The target is a YbaB/EbfC family nucleoid-associated protein from Glycomyces luteolus.

Target sequence: MENPLLDTEAARQRLMRWKENADKRAEQTQEVAARLQELRVTVRDENATVEITVDASGAVVDVQFGYRIQRQDPEYTRRTFLEVHAEAKRQLAEAAREAVAEVLGTDSQTAQAMQGAFRPGGSVS

Starting minibinder sequence: DDDDDDQDEVLRELRRFRRYYVRFYRRMIRSTKSPLVVRVVYAFMYAVLPDFVGQREGLLALFRALFA

A model of the two together, with the target as the first chain:
């Protein structure tokens, strides 16, 4: 009549699917994290007087100054540095989003799950 | 009986599964200083395994969900 093992077997199969999805997700998370940790962004101003490279933490790991800084007010160089650094951080965030999208673009299930996680303030009706 | 033993095995495996991935994601968060990496890891942790990793559901609720 009824097979009493069917409910337990179905539960075992469901757990296997959860585990498979979790393993795939863990691999994707490691791949994205590794890509992000290797990211470096280099930005320079229009006059090429300041060039800044930042790593994934936003830390400045290299600065190059052009010859023209010798002929400009130090206050202008300071302001240019801050502007270039801010732009480097913006480009870093953009590169991070691209890395995430590249990994998630191969898994529509993952992309759907991530949509809710990035929404500010939670759900709407 | 045999059904109770099988369910106990499923519960044990579920507990192992939950503990493993909670530790996995928390270790990743602690291993980086990048706010971008942290945000991405948190998003994966909560969006994909919403209650397993976030610890919003008790173990018994997850166990019952397997048998739903």
């Amino acid at each position: 009549m009824e097979n009493p093992l069917l409910d337990t077997e179905a539960a075992r199969q469901r757990l296997m699917r959860w585990k498979e999805n979790a393993d795939k997700r863990a691999e994707q998370t490691q791949e994205v994290a590794a890509r992000l940790q290797e990211l470096r962004v280099t930005v320079r101003d229009e006059n090429a007087t300041v060039e800044i490279t930042v790593d994934a933490s936003g830390a400045v790991v290299d600065v190059q100054f052009g010859y023209r800084i010798q002929r400009q007010d130090p206050e202008y160089t300071r302001r240019t540095f801050l502007e270039v650094h801010a732009e480097a951080k913006r480009q870093l965030a953009e590169a991070a989003r691209e890395a995430v999208a590249e990994v998630l673009g191969t898994d529509s299930q993952t992309a759907q799950a991530m949509q809710g996680a990035f929404r500010p303030g939670g759900s709407v009706s | 009986d045999d059904d109770d033993d099988d369910q106990d095995e499923v519960l044990r495996e579920l507990r192992r599964f939950r503990r493993y991935y909670v530790r996995f994601y928390r270790r990743m968060i602690r291993s980086t200083k990048s706010p971008l990496v942290v945000r991405v890891v948190y998003a994966f942790m909560y969006a994909v395994l919403p209650d397993f990793v976030g610890q919003r559901e008790g173990l018994l609720a997850l166990f019952r969900a397997l048998f739903a």

All structures and binding effects described here, however plausible, are computed predictions rather than measurements.

The first mutant is F44→M/P50→R, both in the binder's second helix. F44 packs against target Q28, T29, V32, L104 and M114, while P50 makes no steady contact. Predicted binding after these mutations is improved. M44 keeps target T29, L104 and M114 and trades Q28 and V32 for R25 and T110, while R50 stays clear of the target. Flexible methionine may suit this largely nonpolar patch, but neither mutation is tested alone. Both are carried forward in the parent, the best design so far.

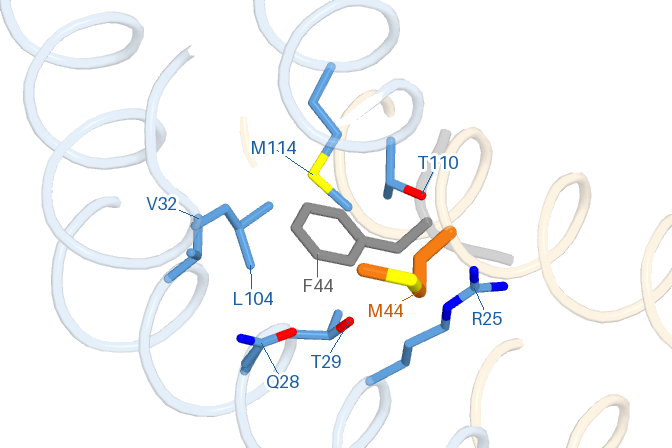
F44→M among target R25, Q28, T29, V32, L104, T110 and M114, with the old side chain gray, the new one orange and target residues blue. Here and below, any dashes link polar atoms that lie close in one sampled model; the text counts only contacts that most of the models share.

Further along that helix, V48→E/F52→Y/L66→F changes two residues that graze target W18, V48 also brushing R25, and a leucine resting on target D7. With these mutations, the binder likely ranks far below the parent. E48 forms a salt bridge with target R25 and Y52 packs on W18, but F66 has no steady contact. The cost of placing a charge beside the tryptophan may outweigh the salt bridge.

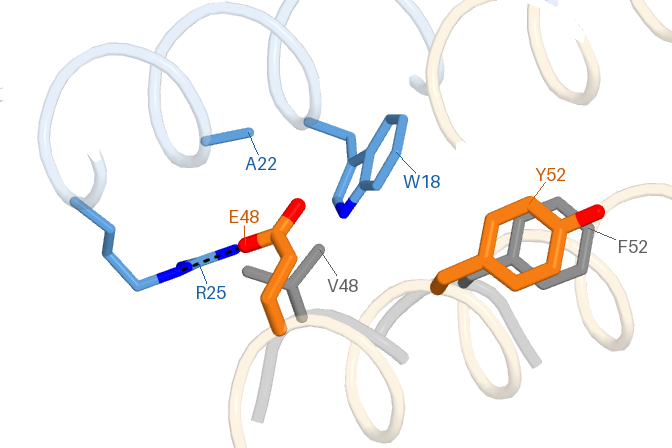
V48→E and F52→Y near target W18, A22 and R25.

F17→N/T32→R/K33→W alters a first-helix ring lying on target L15, W18 and K19, and two loop residues that skim target Q37 and S57. Modelling suggests much poorer binding, and no reliable complex emerges. Small, polar asparagine probably cannot cover the surface the ring does, though the loop mutations may also contribute.

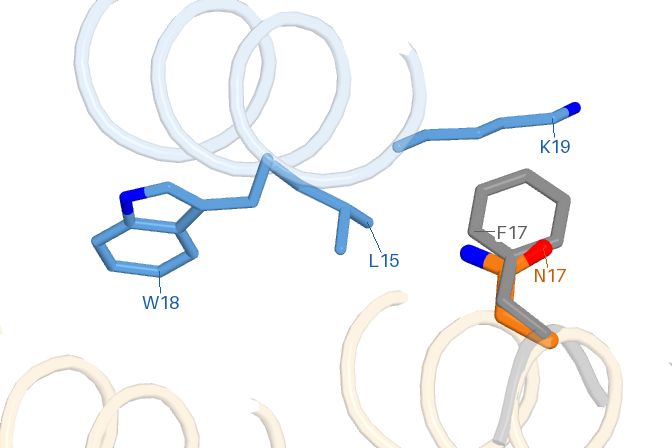
F17→N beside target L15, W18 and K19.

In Y21→W/Y25→W/R39→Q, all three original residues donate or accept hydrogen bonds. Y21 bonds to target D23 and packs on W18, A22 and D23; Y25 bonds to the target's A26 backbone and packs on T29; R39 rests on target A117 and bonds to its backbone. This mutant is expected to bind much less tightly, and its placement is uncertain. Losing both hydroxyls and shortening the arginine could disrupt those bonds.

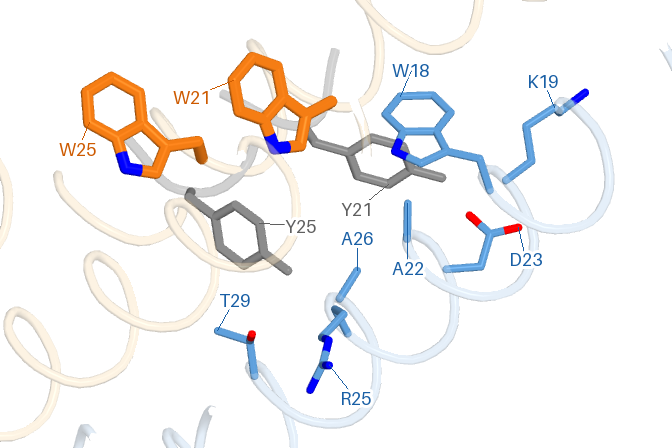
Y21→W and Y25→W along target W18, A22, D23, A26 and T29.

R39→Q/V48→E/L59→Y combines second-helix mutations at R39, which holds target A117, V48, which lightly touches target W18 and R25, and L59, which packs on target A11 and R14. Carrying them, the binder is predicted to bind far worse than the parent, with no dependable pose. R39→Q and V48→E each recur from a poor mutant, making both suspect without isolating either.

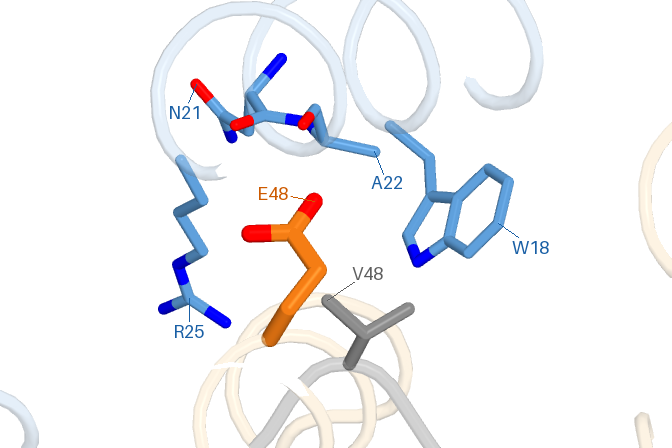
V48→E overlaid on the parent's pose, near target W18, N21, A22 and R25.

E13→N/Y21→W/L36→K changes the binder's contacts with target L15 (from E13), W18, A22 and D23 (from Y21), and L92 and F118 (from L36). With this set included, the binder should underperform the parent by a wide margin. The model finds no convincing arrangement. Lysine would bring a charge into a hydrophobic site, a plausible penalty on top of any from position 21.

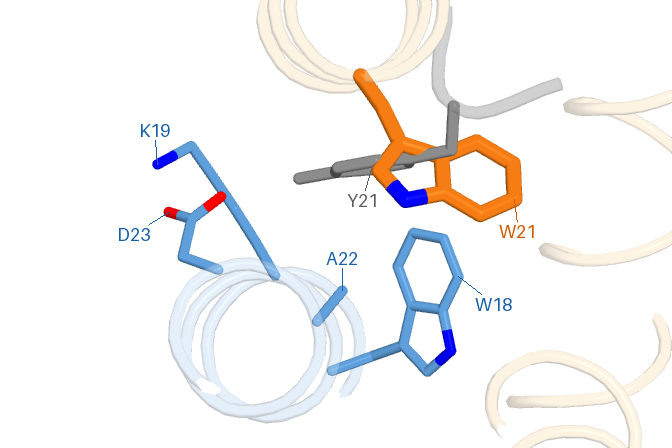
Y21→W beside target W18, K19, A22 and D23.

L14→M/F17→W/Y25→L stays within the first helix, where L14 and F17 share target L15 and W18, F17 also reaches K19, and Y25 meets target A26 and T29. Predicted binding is sharply reduced, and the pose is unresolved. All the replacements are hydrophobic, so shape or the missing Y25 hydroxyl may matter more than greasiness.

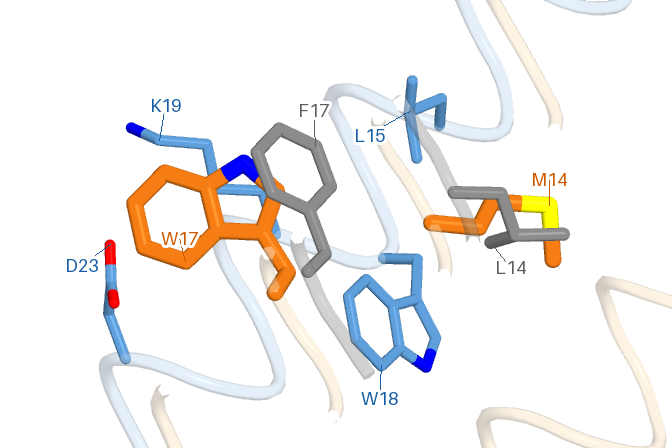
F17→W and L14→M near target L15, W18, K19 and D23.

V22→I/M44→F changes a valine with no steady target contact and reverts the methionine lying on target R25, T29, L104, T110 and M114. The mutant likely ranks alongside the parent, which is kept. I22 remains out of contact, and F44 recovers target Q28 and V32. Position 44 seems to accept either side chain, so methionine alone is a doubtful explanation for the earlier gain.

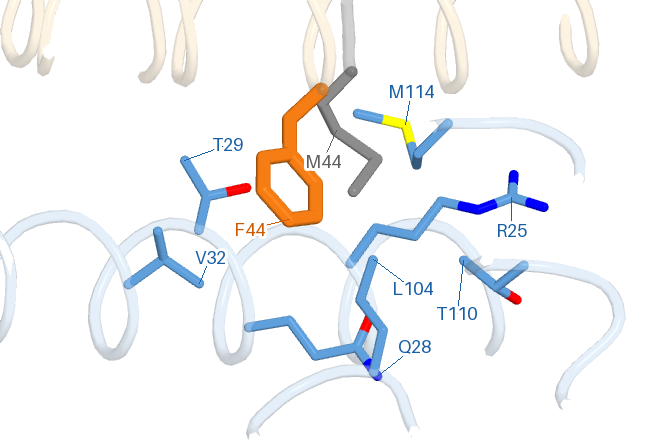
M44→F among target R25, Q28, T29, V32, L104, T110 and M114.

V37→H/Q55→E/L62→W spans the second helix. V37 sits on target A33 and L36, Q55 on target R14 and W18, and L62 on target A11. The calculation suggests far poorer binding and yields no trustworthy complex. Both new rings replace aliphatic side chains facing a target alanine, where the helices may approach too closely to admit them.

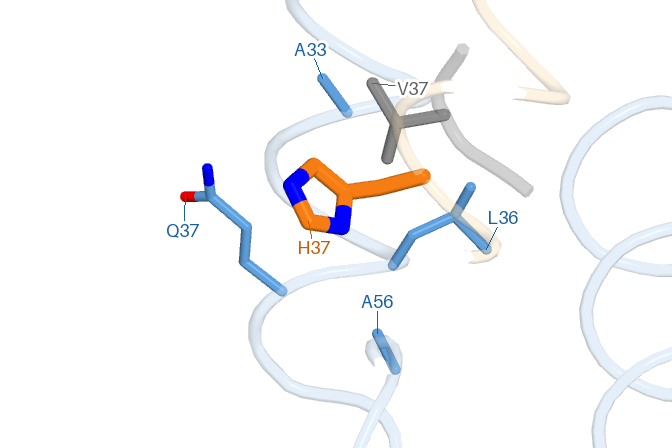
V37→H near target A33, L36, Q37 and A56.

Y21→W/A47→S replaces the tyrosine that packs on target W18, A22 and D23 and bonds to D23, along with an alanine just within reach of target R25 and T110. Following these mutations, the binder is expected to bind much less tightly. W21 keeps the packing and adds target A26, but loses the D23 hydrogen bond, while S47 gains one to target R25. Every mutant containing W21 fares badly, which points to a need for the tyrosine hydroxyl, although W21 never appears alone.

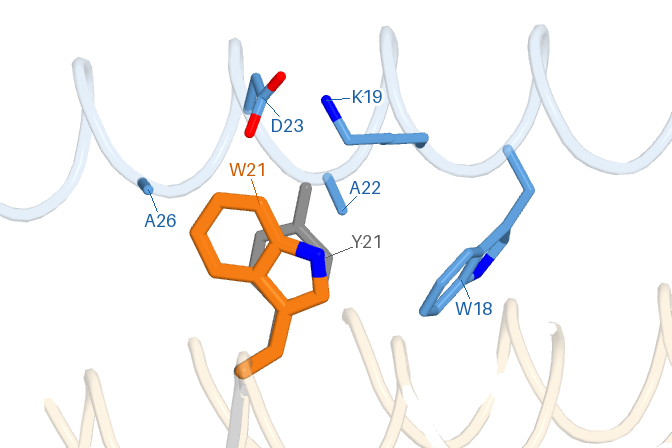
Y21→W against target W18, K19, A22, D23 and A26.

S34→R/R39→Q/V41→N covers the loop and the start of the second helix. S34 and R39 bond to the target backbone at A56 and A117 respectively, and V41 grazes target T29. The mutant is predicted to bind far worse than the parent and cannot be placed with confidence. Arginine may be too long for the serine's site, and glutamine too short to replace R39.

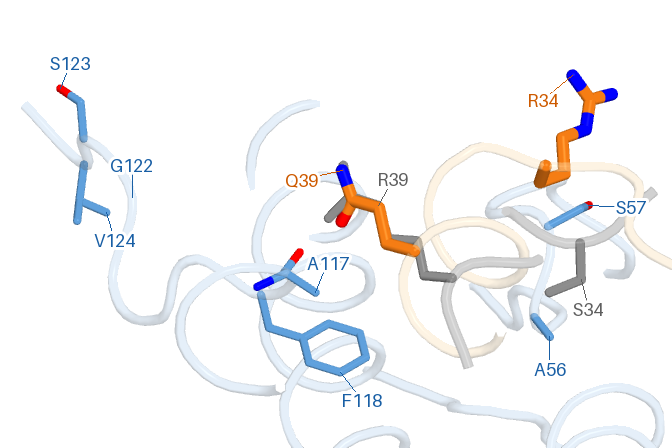
R39→Q and S34→R near target A56, S57, A117, F118 and V124.

F17→Y/V40→F/V48→F involves both helices. F17 lies on target L15, W18 and K19, V40 packs on target V32, L36, M114 and F118, and V48 only brushes target W18 and R25. With these mutations included, the binder is expected to outbind the parent. Y17 preserves the old contacts, and F48 settles on target W18. F40 gives up target F118 but adds T29, V100 and L104. Fuller hydrophobic packing is the likely reason, though the credit cannot be divided. This mutant becomes the parent.

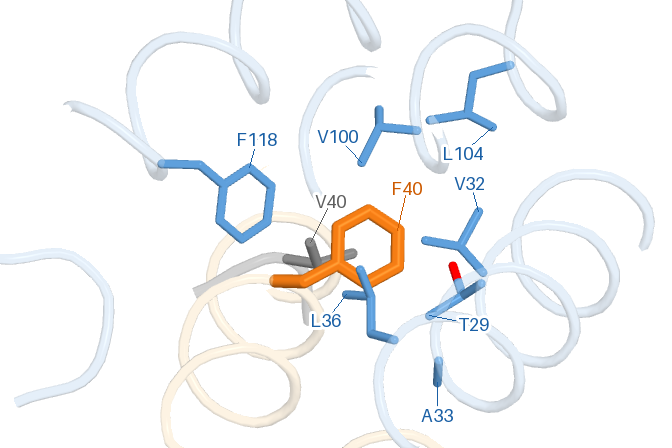
V40→F among target T29, V32, A33, L36, V100, L104 and F118.

In V10→I/Y21→R/Q55→E, the original V10 rests on target R12. Y21 packs on target A22, D23 and A26 and bonds to D23 and the K19 backbone, while Q55 packs on target R14 and W18 and bonds to R14. Predicted binding is reduced. I10 shifts to target A11, E55 has no steady contact, and R21 makes only a salt bridge with target D23. That charge pair apparently does not make up for the lost packing and hydrogen bonds.

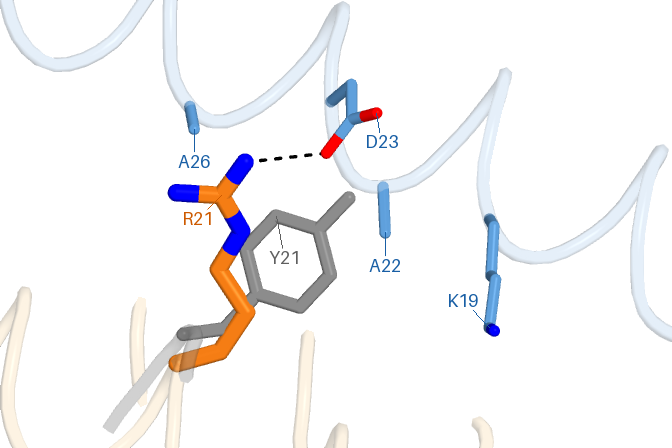
Y21→R near target K19, A22, D23 and A26.

D2→E/V10→I/Q55→E again changes the residues facing target R12 (V10) and R14 and W18 (Q55), now with D2, which has no steady contact. This binder likely ranks level with the parent and is not carried forward. E2 stays free, I10 packs on target R12, and E55 keeps its packing and forms a salt bridge with target R14. Since the shared mutations are tolerated here, Y21→R probably causes the preceding loss.

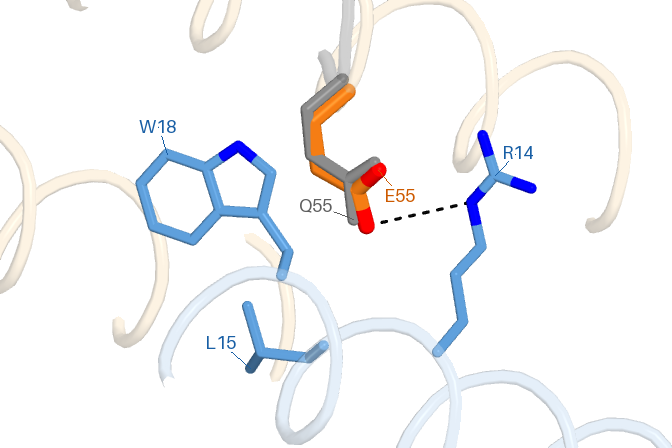
Q55→E beside target R14, L15 and W18.

D6→S/G58→A changes an aspartate packed on target T8 and a glycine at the edge of target R14. Modelling suggests unchanged binding, and the parent stays. S6 only skims target T8 and R12, and A58 remains marginal to R14, so these positions seem to contribute little.

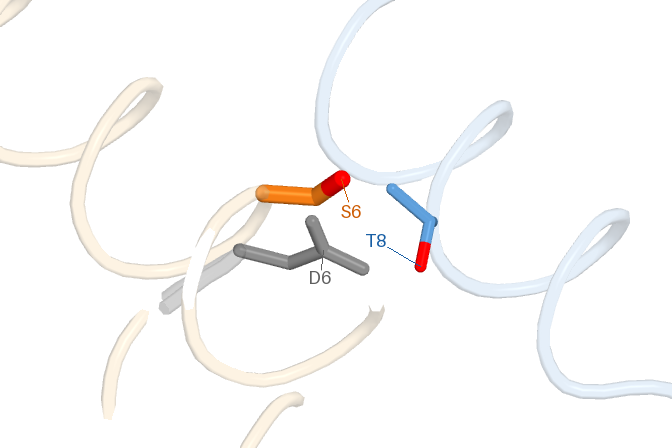
D6→S beside target T8.

F24→W/P35→S/L62→M replaces F24 on target A26 and Q30, P35 on target S57, V124 and S125, and L62 on target A11. The mutant should bind about as tightly as the parent, which is retained. W24 keeps the same partners, M62 adds target A10, and S35 exchanges its packing for a hydrogen bond to the target's S57 backbone. These sites appear to have some latitude.

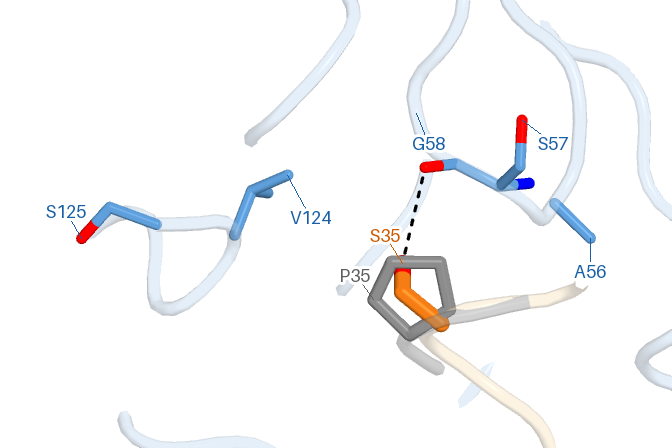
P35→S near target A56, S57, G58, V124 and S125.

V37→Y/A43→T/M44→Y enlarges three second-helix residues. V37 packs on target A33, L36 and Q37, A43 on target M114, and M44 on target R25, T29, T110 and M114. Carrying these mutations, the binder is predicted to bind far worse than the parent. Y37 loses target L36, T43 adds target A113, and Y44 adds target L104 and a hydrogen bond to Q28. The binder's loop also loses its bond to target Q37 and its packing on A56. Added bulk may displace the loop, consistent with the poor V37→H mutant.

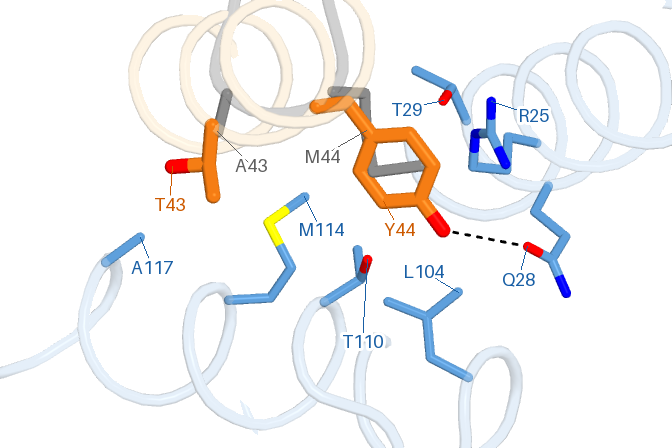
M44→Y and A43→T near target R25, Q28, T29, L104, T110, M114 and A117.

The best design overall carries F17→Y/V40→F/F44→M/V48→F/P50→R. It has a confidently modelled interface and is predicted to bind far better than the starting design.

Final sequence: DDDDDDQDEVLRELRRYRRYYVRFYRRMIRSTKSPLVVRFVYAMMYAFLRDFVGQREGLLALFRALFA

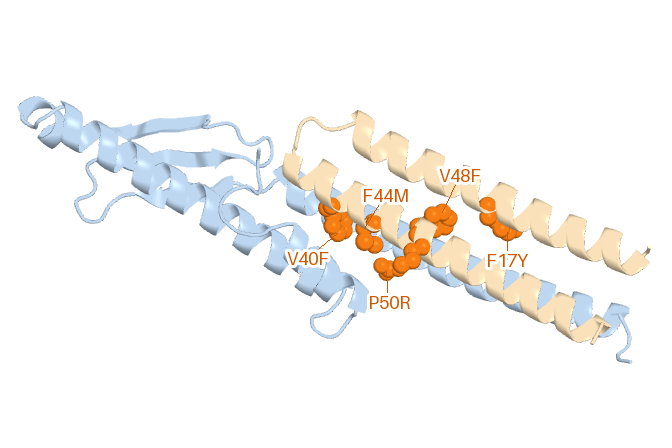
The final complex, with the target pale blue, the binder pale orange and side chains that differ from the start shown as orange spheres.

The predictions favor a binder that covers two hydrophobic areas of this target. Around target L15 and W18, they favor leucine at binder position 14, phenylalanine or tyrosine at 17, and phenylalanine at 48 and 52. Against target V32, L36, V100, L104 and M114, they favor phenylalanine at 40, backed by methionine or phenylalanine at 44. Compact nonpolar residues at binder positions 36, 37 and 43 complete that face.

Between these areas, binder Y21 is the best-supported residue to keep, since it both packs on the target helix and hydrogen-bonds to D23. Binder Y25, on target T29, and S34 and R39, which bond to the target backbone, are also worth retaining, though they are only changed alongside other residues. Binder positions 2, 6, 10, 22, 24, 35, 55 and 58 tolerate the modest changes tried, and 62 accepts methionine.

On the evidence of these combined mutations, the predictions disfavor charges at binder positions 36 and 48, rings at 37, tryptophan or arginine at 21, and glutamine at 39. None of the mutants that adds a salt bridge at a mutated position improves predicted binding, so well-fitted nonpolar packing that preserves the key hydrogen bonds looks the more promising route.